# Nanobody mutations against a SPOR domain-containing protein: what each one does at the interface

Target, SPOR domain-containing protein from Flavobacteriales: MRVKFLISLILIFFGHSVANAQDENVIYNDTLTQKLFQIKKDYSKRIFESTYYTIQIYFGDLKSADSILIDFQENYEGIKSELIFETPNYKVRIGEYKDINIASQKLEGIRRTYPGSFIIKLSEL

Starting binder, a nanobody (VHH): QVQLVESGGGSVQAGGSLRLSCAASGSVRSMNDVGWYRQAPGKQRELVAAISGNGGTFYADFVKGRFTISRDNAKNTVYLQMNSLKPEDTAVYYCKARALLGDYGWLMEDYWGQGTQVTVSS

Predicted structure:
């Protein structure tokens, strides 16, 4: 009876100390886990917001790029288009899409006039 | 997964030559624009040379006449022949490729290699 009572007192005492340490570790781990989750969430949001898809309809020399840009603008209203220099050549890019499935649907129609077109995934950051 | 593997780096005396290679992994169907970049300690990464999918080339002013970029489309590999090397050419050299993946057949993404060290001793 005395031995069982002493063992029970020791277990309660160690249990209290262990529970307090586990509670502090649990609180610390939960806080750190929440910080890491929020950092990952914020990073993922910034990556998503900075990435987009565009359709490149030409790459090559300036004269051809300019002619293709003008041809596109005359026949496709409401679609953003741009001529850029991106080493090593000039490019004509059309559209800005967040959804690859939308870009793919647009590409299908675009390829009937510009068969060498492809989608590029880009980042503004 | 796409991997670009740079090779051909190393140490050489001034006036020497090196040939860098950038090979794309087997999941790449083709490459369009491919560029070689370099980064010396404490400096920003800078374009050295580039080659387009149709063979058009570009060279930075500081390397014109000494370096030649070329491609072998059958091997999905791009080369940088570096002649008349100078100590100021010492840097880590990276390739960047705009590559067409096999999964889509119409989506291109940009990839970087891990880099290869070039060291030119005076």
């Amino acid at each position: 009876m005395r031995v069982k009572f002493l063992i029970s007192l020791i277990l309660i005492f160690f249990g209290h100390s262990v529970a307090n340490a586990q509670d502090e570790n649990v609180i610390y781990n939960d806080t750190l886990t929440q910080k890491l989750f929020q950092i990952k969430k914020d990073y993922s949001k910034r990556i998503f917001e900075s990435t987009y898809y565009t359709i490149q309809i030409y790459f090559g020399d300036l004269k051809s790029a300019d002619s293709i840009l003008i041809d596109f603008q005359e026949n496709y209203e409401g679609i953003k288009s741009e001529l850029i220099f991106e080493t090593p050549n000039y490019k004509v890019r059309i559209g800005e899409y967040k959804d690859i499935n939308i870009a793919s649907q647009k590409l299908e129609g675009i390829r009937r006039t510009y068969p060498g077109s492809f989608i590029i995934k880009l980042s503004e950051l | 997964q796409v991997q670009l593997v740079e090779s051909g780096g190393g140490s050489v005396q001034a006036g020497g030559s090196l040939r860098l290679s950038c090979a794309a992994s087997g999941s790449v169907r083709s490459m369009n624009d491919v560029g070689w970049y370099r980064q010396a300690p404490g400096k920003q990464r800078e374009l050295v040379a580039a080659i387009s999918g149709n063979g058009g080339t570009f060279y930075a002013d500081f390397v014109k006449g000494r370096f030649t970029i070329s491609r072998d489309n059958a091997k999905n590999t791009v080369y940088l022949q570096m002649n008349s090397l100078k100590p100021e050419d010492t840097a880590v050299y990276y390739c960047k490729a705009r590559a067409l993946l096999g999964d889509y057949g119409w989506l291109m993404e940009d990839y970087w290699g891990q880099g290869t060290q070039v060291t030119v001793s005076s």

Numbering is sequential along each chain as shown, so the binder numbers are not Kabat or IMGT numbers.

The outcomes below, like the structures, are computed predictions; nobody has measured these affinities.

In the starting model, the nanobody's CDR3 lies along a target strand, F118 to L122. Its W106, L107 and M108 make backbone hydrogen bonds or side-chain contacts there, and W106 also reaches the target helix at I100, S104 and L107. The binder's R98 forms a salt bridge with the target's E86, and its D33 forms one with the target's K91. CDR2 covers a target loop at T87 and P88, while the binder's N32 and N54 rest against the target's F59. The site is therefore mixed: greasy along the strand and helix, charged in the middle, and more polar towards CDR2.

Each mutant is compared with the reference, meaning the best design so far. At the outset that is the starting binder.

## F58Y

F58 sits in CDR2, where its ring lies against the target's T87 and P88. The mutation keeps the ring and adds a hydroxyl.

In simulations of the complex with the target, the F58Y mutant is predicted to bind less favorably than the reference, which stays as it was. Y58 still touches T87 but no longer P88, and the binder's A50 also loses P88. The likely reason is poorer packing on that proline, with no new polar contact from the hydroxyl to offset it.

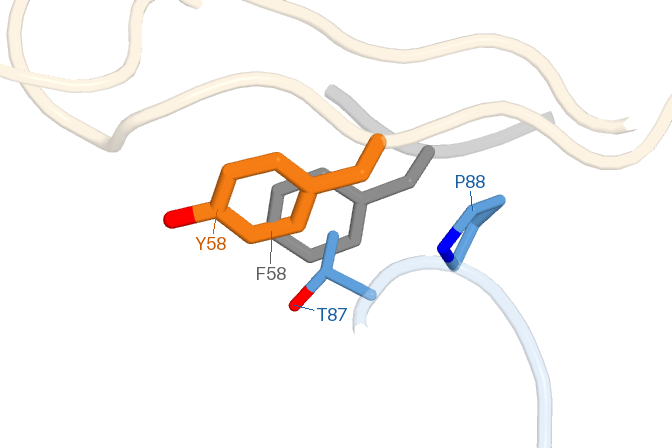
Close-up of F58Y, with the old side chain in gray, the new one in orange and the target's T87 and P88 in blue. Here and below, any dashes link polar atoms that lie close in one sampled model; some don't hold up in repeat predictions, and the text doesn't count them.

## G56N/F58Y

This mutant repeats F58Y and adds G56N, also in CDR2. G56 has no side chain and only grazes the target's P88; F58 covers T87 and P88.

In the G56N/F58Y mutant, the binder's predicted hold on the target is about unchanged, and the reference stays. N56 packs against P88 and hydrogen-bonds to the target's N89, as does the binder's S52. Y58 keeps only T87, while D33 and A50 lose P88. Since F58Y alone is predicted to be worse, the polar N56 plausibly makes up for the loss.

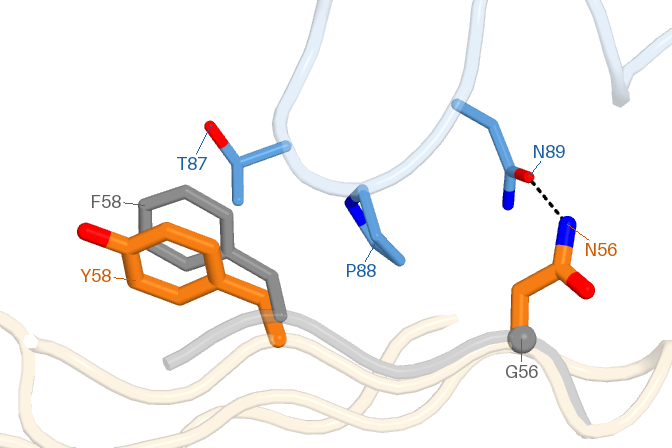
Close-up of F58Y and G56N, with the target's T87, P88 and N89.

## S52G

S52 is a small polar CDR2 residue resting on the target's P88. The mutation removes its side chain.

The predicted effect of S52G on binding is roughly null, so the reference is kept. G52 makes only marginal contact with P88 and N89, and the binder's D33 and A50 move off P88. In exchange, the binder's N54 gains a hydrogen bond to N89. That new polar contact may balance the lost packing.

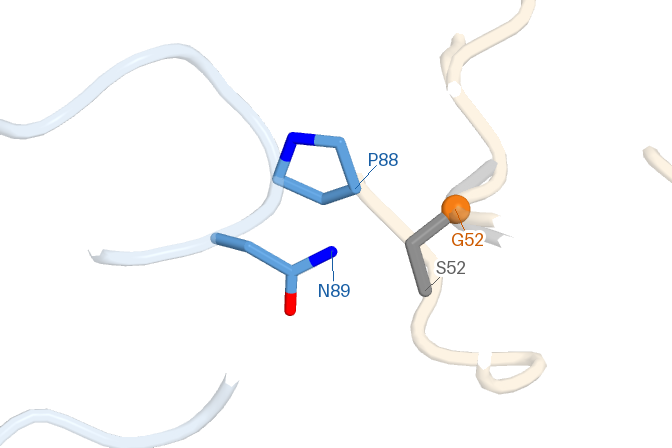
Close-up of S52G, with the target's P88 and N89.

## M108V

M108 is in CDR3, on the stretch that runs along the target strand. Its side chain packs on the target's F118, and its backbone hydrogen-bonds to I119 and K121. Valine is also hydrophobic, but shorter and branched.

Next to the reference, the M108V mutant is predicted to bind the target far worse, and it is not carried forward. The model gives no reliable placement for the mutant, so there are no new contacts to read. Valine is still greasy, so loss of hydrophobicity is not an obvious explanation.

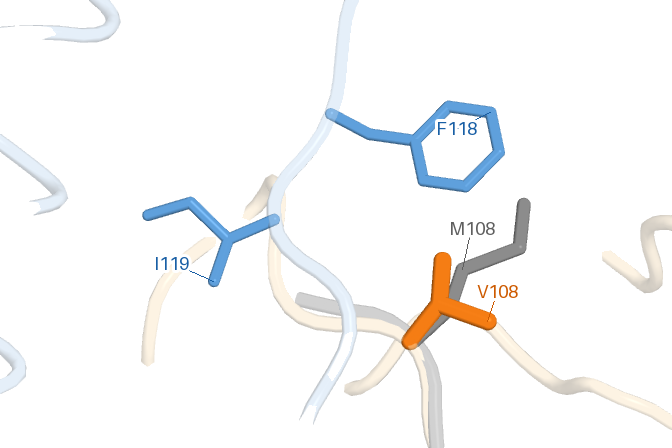
Close-up of M108V, with the target's F118 and I119.

## N54V

N54, in CDR2, lies against the target's F59. The mutation swaps its polar amide for a hydrophobic side chain of modest size.

In simulations of the complex with the target, the N54V mutant is predicted to bind far less favorably than the reference, which stands. The binding arrangement is too uncertain to describe. One possible reason is that valine cannot hydrogen-bond through its side chain, in a part of the site where polar groups are close by.

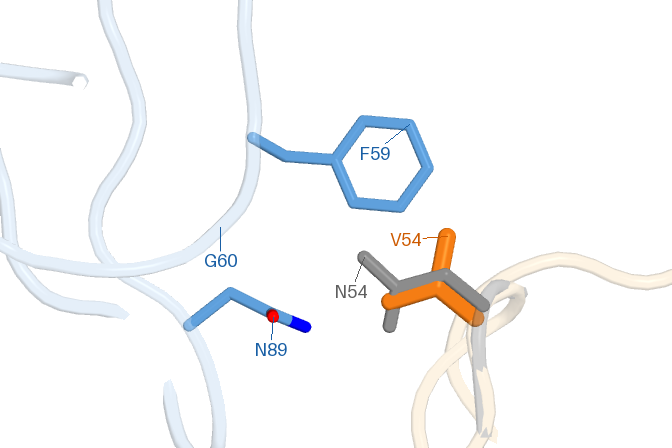
Close-up of N54V, with the target's F59, G60 and N89.

## F58Y/R98W

F58Y returns, now alongside R98W in CDR3. R98 forms a salt bridge with the target's E86 and packs on I120, though it also sits near the positively charged K91 and R93. F58 covers T87 and P88.

In the F58Y/R98W mutant, the binder's predicted hold on the target is weaker, and the reference stays. W98 still packs on I120 but cannot replace the salt bridge. Y58 keeps T87 only, and D33 moves away from both P88 and the like-charged E86. Losing the ion pair may hurt, but F58Y is already predicted to be worse alone, so the share due to R98W is unresolved.

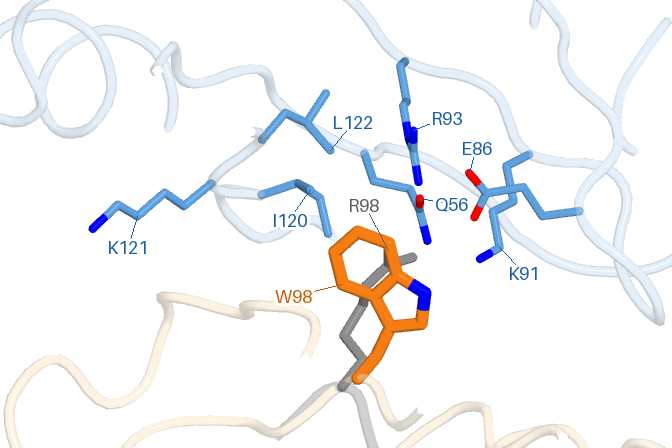
Close-up of R98W, with the target's Q56, E86, K91, R93, I120, K121 and L122.

## N32D

N32 is in CDR1 and packs on the target's F59. Aspartate is nearly the same size but carries a negative charge.

The predicted effect of N32D on binding is strongly unfavorable, and the mutation is dropped. No trustworthy position for D32 emerges from the model. With size almost unchanged, the added charge beside an aromatic ring is the natural suspect.

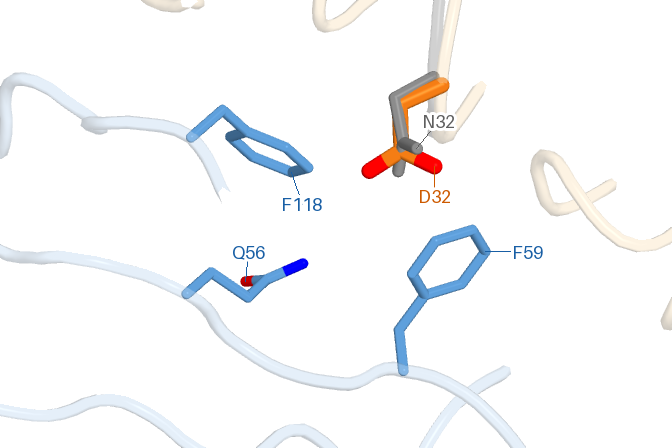
Close-up of N32D, with the target's Q56, F59 and F118.

## G56F

G56, in CDR2, makes only slight contact with the target's P88. The mutation puts a large aromatic ring where there was no side chain.

Next to the reference, the G56F mutant is predicted to bind the target better, and it becomes the new reference. F56 packs on the target's G60, D61 and N89. Nearby, the binder's S52 hydrogen-bonds to N89, and the side chain of N54 hydrogen-bonds to the backbone of F59. The likely gain is that a large side chain covers target surface that glycine leaves exposed.

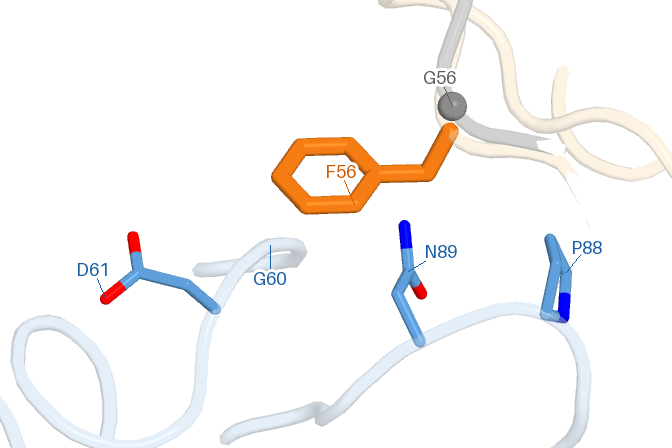
Close-up of G56F, with the target's G60, D61, P88 and N89.

## E109D

E109 is in CDR3 and packs on the target's K121. Aspartate keeps the negative charge on a shorter side chain.

In simulations of the complex with the target, the E109D mutant is predicted to bind less favorably than the reference, so E109 stays. Yet D109 is modelled in a salt bridge with K121, which would usually look like an improvement. The contacts do not explain the result.

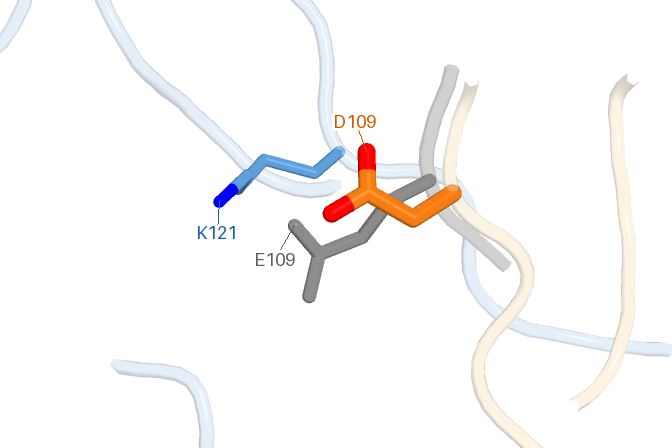
Close-up of E109D, with the target's K121.

## F58D

Here F58, still resting on the target's T87 and P88, is exchanged for a smaller, negatively charged residue.

In the F58D mutant, the binder's predicted hold on the target is stronger, and D58 joins F56 in the reference. D58 keeps contact with T87 and P88 and adds a hydrogen bond to T87. The binder's A50 now packs on T87 too. A compact polar side chain that bonds to the threonine without giving up the proline is a reasonable explanation.

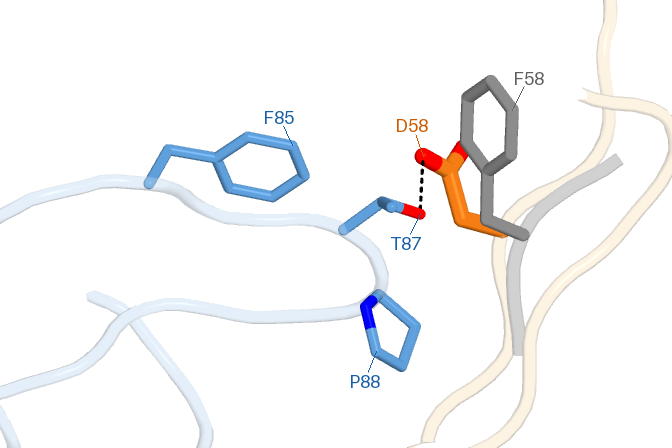
Close-up of F58D, with the target's F85, T87 and P88.

## L100F/M108A

Both mutations are in CDR3. L100 has no lasting contact with the target. M108 packs on the target's F118 and hydrogen-bonds through its backbone to I119 and K121.

The predicted effect of L100F/M108A on binding is favorable, and both mutations enter the reference. F100 now packs on F118. The smaller A108 still touches F118 and keeps the backbone hydrogen bonds. The new aromatic contact may account for the gain, but the mutations arrive together, so neither can be credited alone.

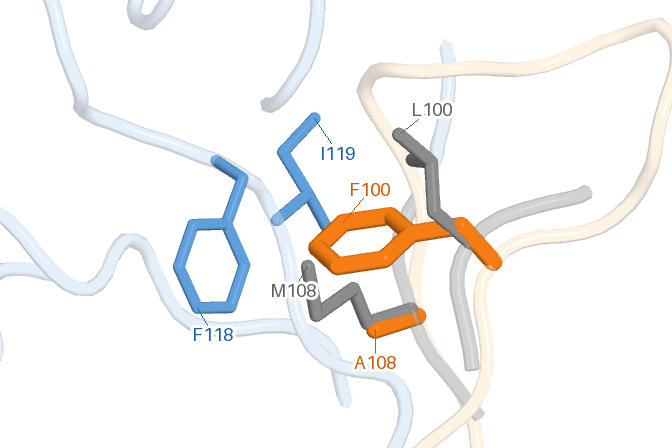
Close-up of M108A and L100F, with the target's F118 and I119.

## D33G

D33 is in CDR1. It forms a salt bridge with the target's K91 and packs on P88, although the like-charged E86 is close. Glycine removes the whole side chain.

Next to the reference, the D33G mutant is predicted to bind the target far worse, and D33 is retained. The mutant's pose cannot be trusted in detail. Losing the only group at this position that can pair with K91 is the likeliest cause.

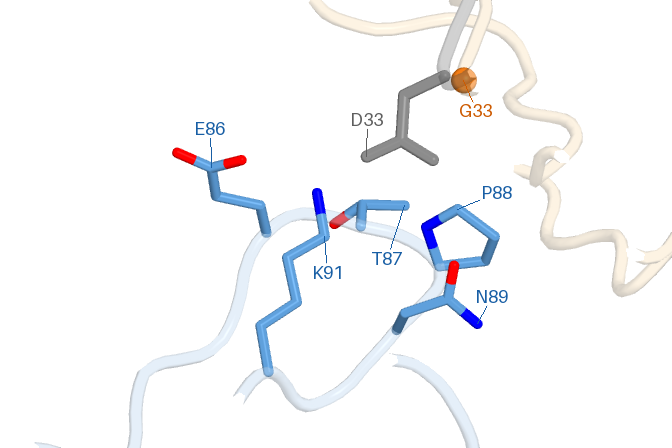
Close-up of D33G, with the target's E86, T87, P88, N89 and K91.

## G105H

G105, in CDR3, just brushes the target's R111. Histidine adds a sizeable polar ring.

In simulations of the complex with the target, the G105H mutant is predicted to bind about as favorably as the reference, which is unchanged. H105 finds no stable partner on the target, consistent with a position that contributes little either way.

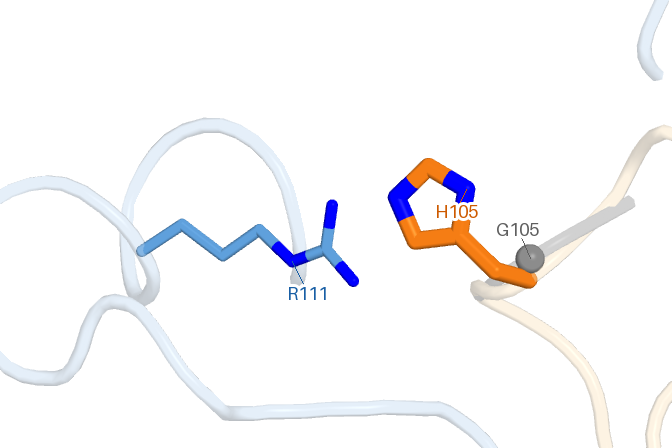
Close-up of G105H, with the old binder laid onto the new pose and the target's R111 shown.

## F56N/A108M

This mutant changes CDR2 and CDR3 together. F56 packs on the target's G60, D61 and N89. A108 packs on F118, with backbone hydrogen bonds to I119 and K121.

In the F56N/A108M mutant, the binder's predicted hold on the target is far weaker, and the reference stays. N56 shifts to P88 and hydrogen-bonds to N89. M108 keeps A108's contacts and adds I120. Elsewhere, N32 loses F59, while D33 and A50 lose P88. Losing the broad contact of F56 may contribute, but the pair cannot be separated, and the contacts do not fully explain so large a drop.

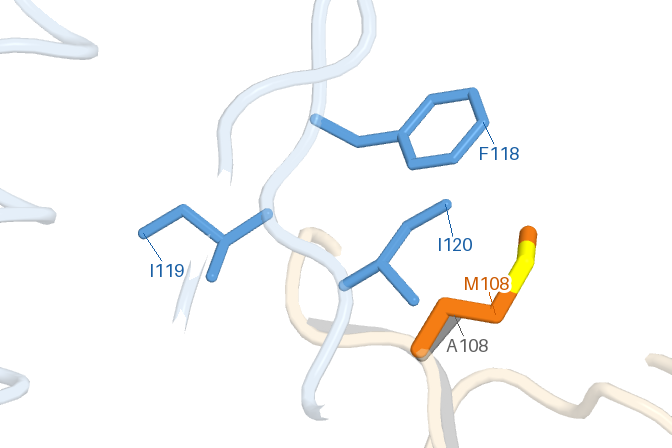
Close-up of A108M, with the target's F118, I119 and I120.

## A108F

A108 again, this time alone: a small side chain against the target's F118, with its backbone bonded to I119 and K121. Phenylalanine is much larger.

The predicted effect of A108F on binding is roughly null, so A108 remains. F108 keeps the same contacts, but F100 loses F118, and W106 trades its packing on I100 and I119 for R111. The binder's Y104 gains packing on I100 and a hydrogen bond to N101. The gains and losses plausibly cancel.

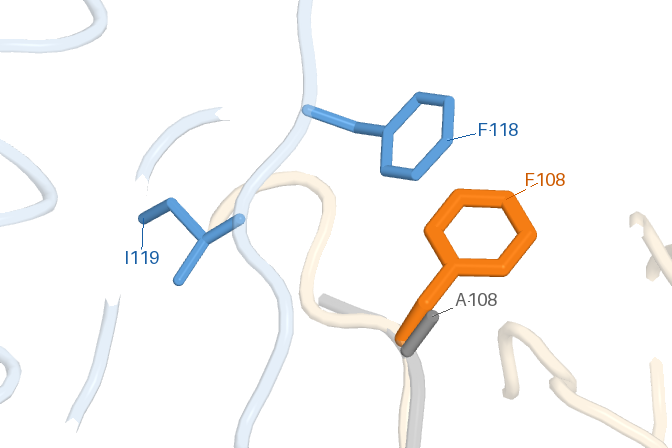
Close-up of A108F, with the target's F118 and I119.

## N32P

N32 in CDR1 still packs on the target's F59. Proline replaces its polar side chain with a rigid ring.

Next to the reference, the N32P mutant is predicted to bind the target worse, and N32 stays. P32 has no steady contact. S52 also leaves F59, and D33 and A50 leave P88, while N54 hydrogen-bonds to N89 and F56 reaches P88. The lost packing around F59 probably outweighs those gains.

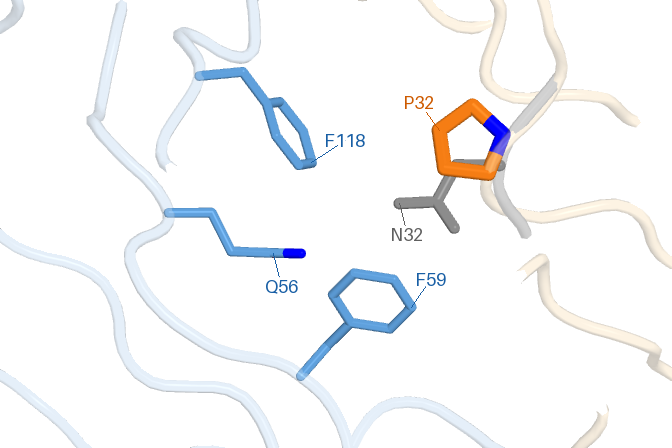
Close-up of N32P, with the target's Q56, F59 and F118.

## W106M

W106 is the large CDR3 aromatic that packs on the target's I100, L107 and I119, with a backbone hydrogen bond to I119. Methionine is smaller, flexible and still hydrophobic.

In simulations of the complex with the target, the W106M mutant is predicted to bind about as favorably as the reference, which keeps W106. M106 packs on L107 and R111 and retains the backbone bond. Hydrophobic contact with the helix may matter more here than an aromatic ring.

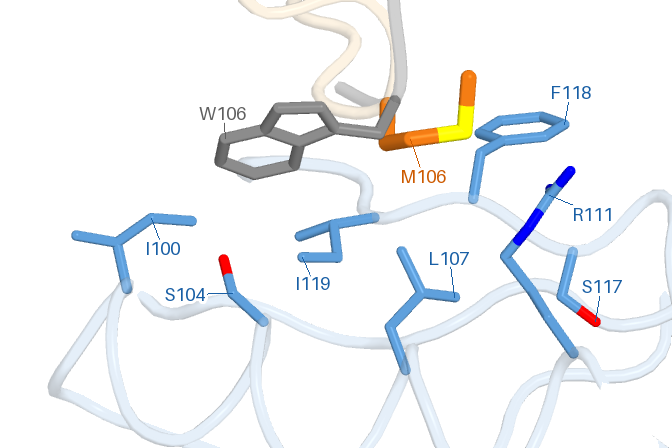
Close-up of W106M, with the target's I100, S104, L107, R111, S117, F118 and I119.

## D58N

D58 hydrogen-bonds to the target's T87 and packs on P88. Asparagine is almost the same size but uncharged.

In the D58N mutant, the binder's predicted hold on the target is about unchanged, and D58 stays in the reference. N58 makes the same contacts, which suggests that the negative charge itself adds little.

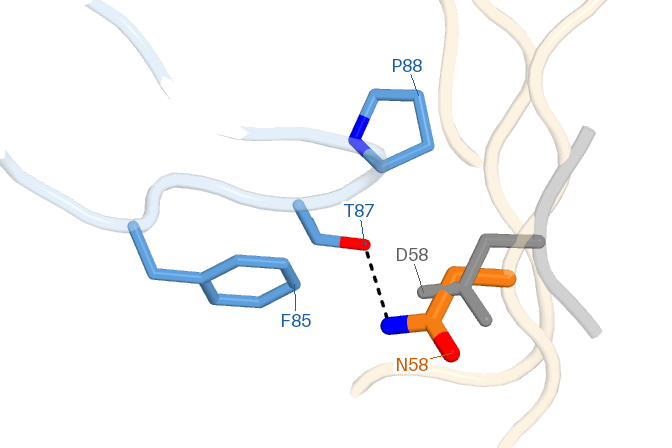
Close-up of D58N, with the target's F85, T87 and P88.

## The final design

The best design overall is the starting nanobody with G56F/F58D/L100F/M108A, and it is predicted to bind far better than the start.

Final binder: QVQLVESGGGSVQAGGSLRLSCAASGSVRSMNDVGWYRQAPGKQRELVAAISGNGFTDYADFVKGRFTISRDNAKNTVYLQMNSLKPEDTAVYYCKARAFLGDYGWLAEDYWGQGTQVTVSS

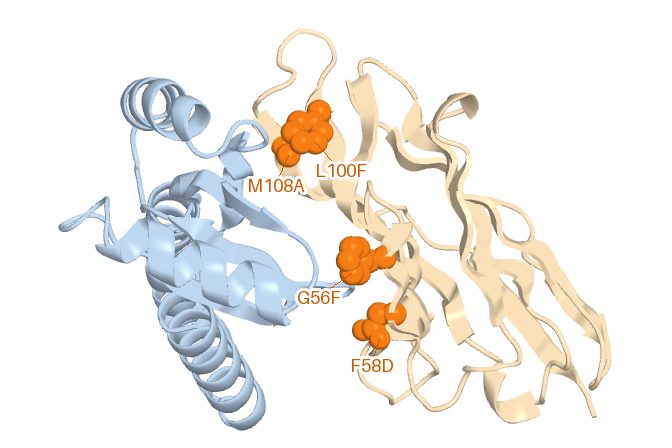
The whole final complex, with the target in pale blue, the binder in pale orange and the side chains that differ from the start as orange spheres.

## What this target wants from a binder

Along the strand from F118 to K121, the predictions favor a CDR3 that keeps its backbone hydrogen bonds and offers hydrophobic side chains. At 108, alanine works in the best design and phenylalanine is level with it, but valine is predicted to be far worse in the starting design. Methionine served there at the start; its later failure came with F56N, so it is not clearly at fault. An aromatic at 100 looks useful against F118, though it was only tried with M108A. At 106, tryptophan and methionine both suit the helix.

In the charged centre, keep an acid at 33 to pair with the target's K91. Keeping R98 opposite E86 is sensible, but the evidence is clouded by F58Y. Keep glutamate at 109, since the shorter aspartate is predicted to be worse even with a salt bridge to K121.

Around F59, keep asparagine at 32 and 54: a negative charge or proline at 32, or valine at 54, is predicted to cost binding. At 56, a large aromatic that covers G60, D61 and N89 is favored over glycine. At 58, choose a compact polar residue that can hydrogen-bond to T87 while touching P88; aspartate and asparagine look equivalent, and tyrosine is a poor choice. Positions 52 and 105 look tolerant in the changes tried, so they are weaker places to seek gains.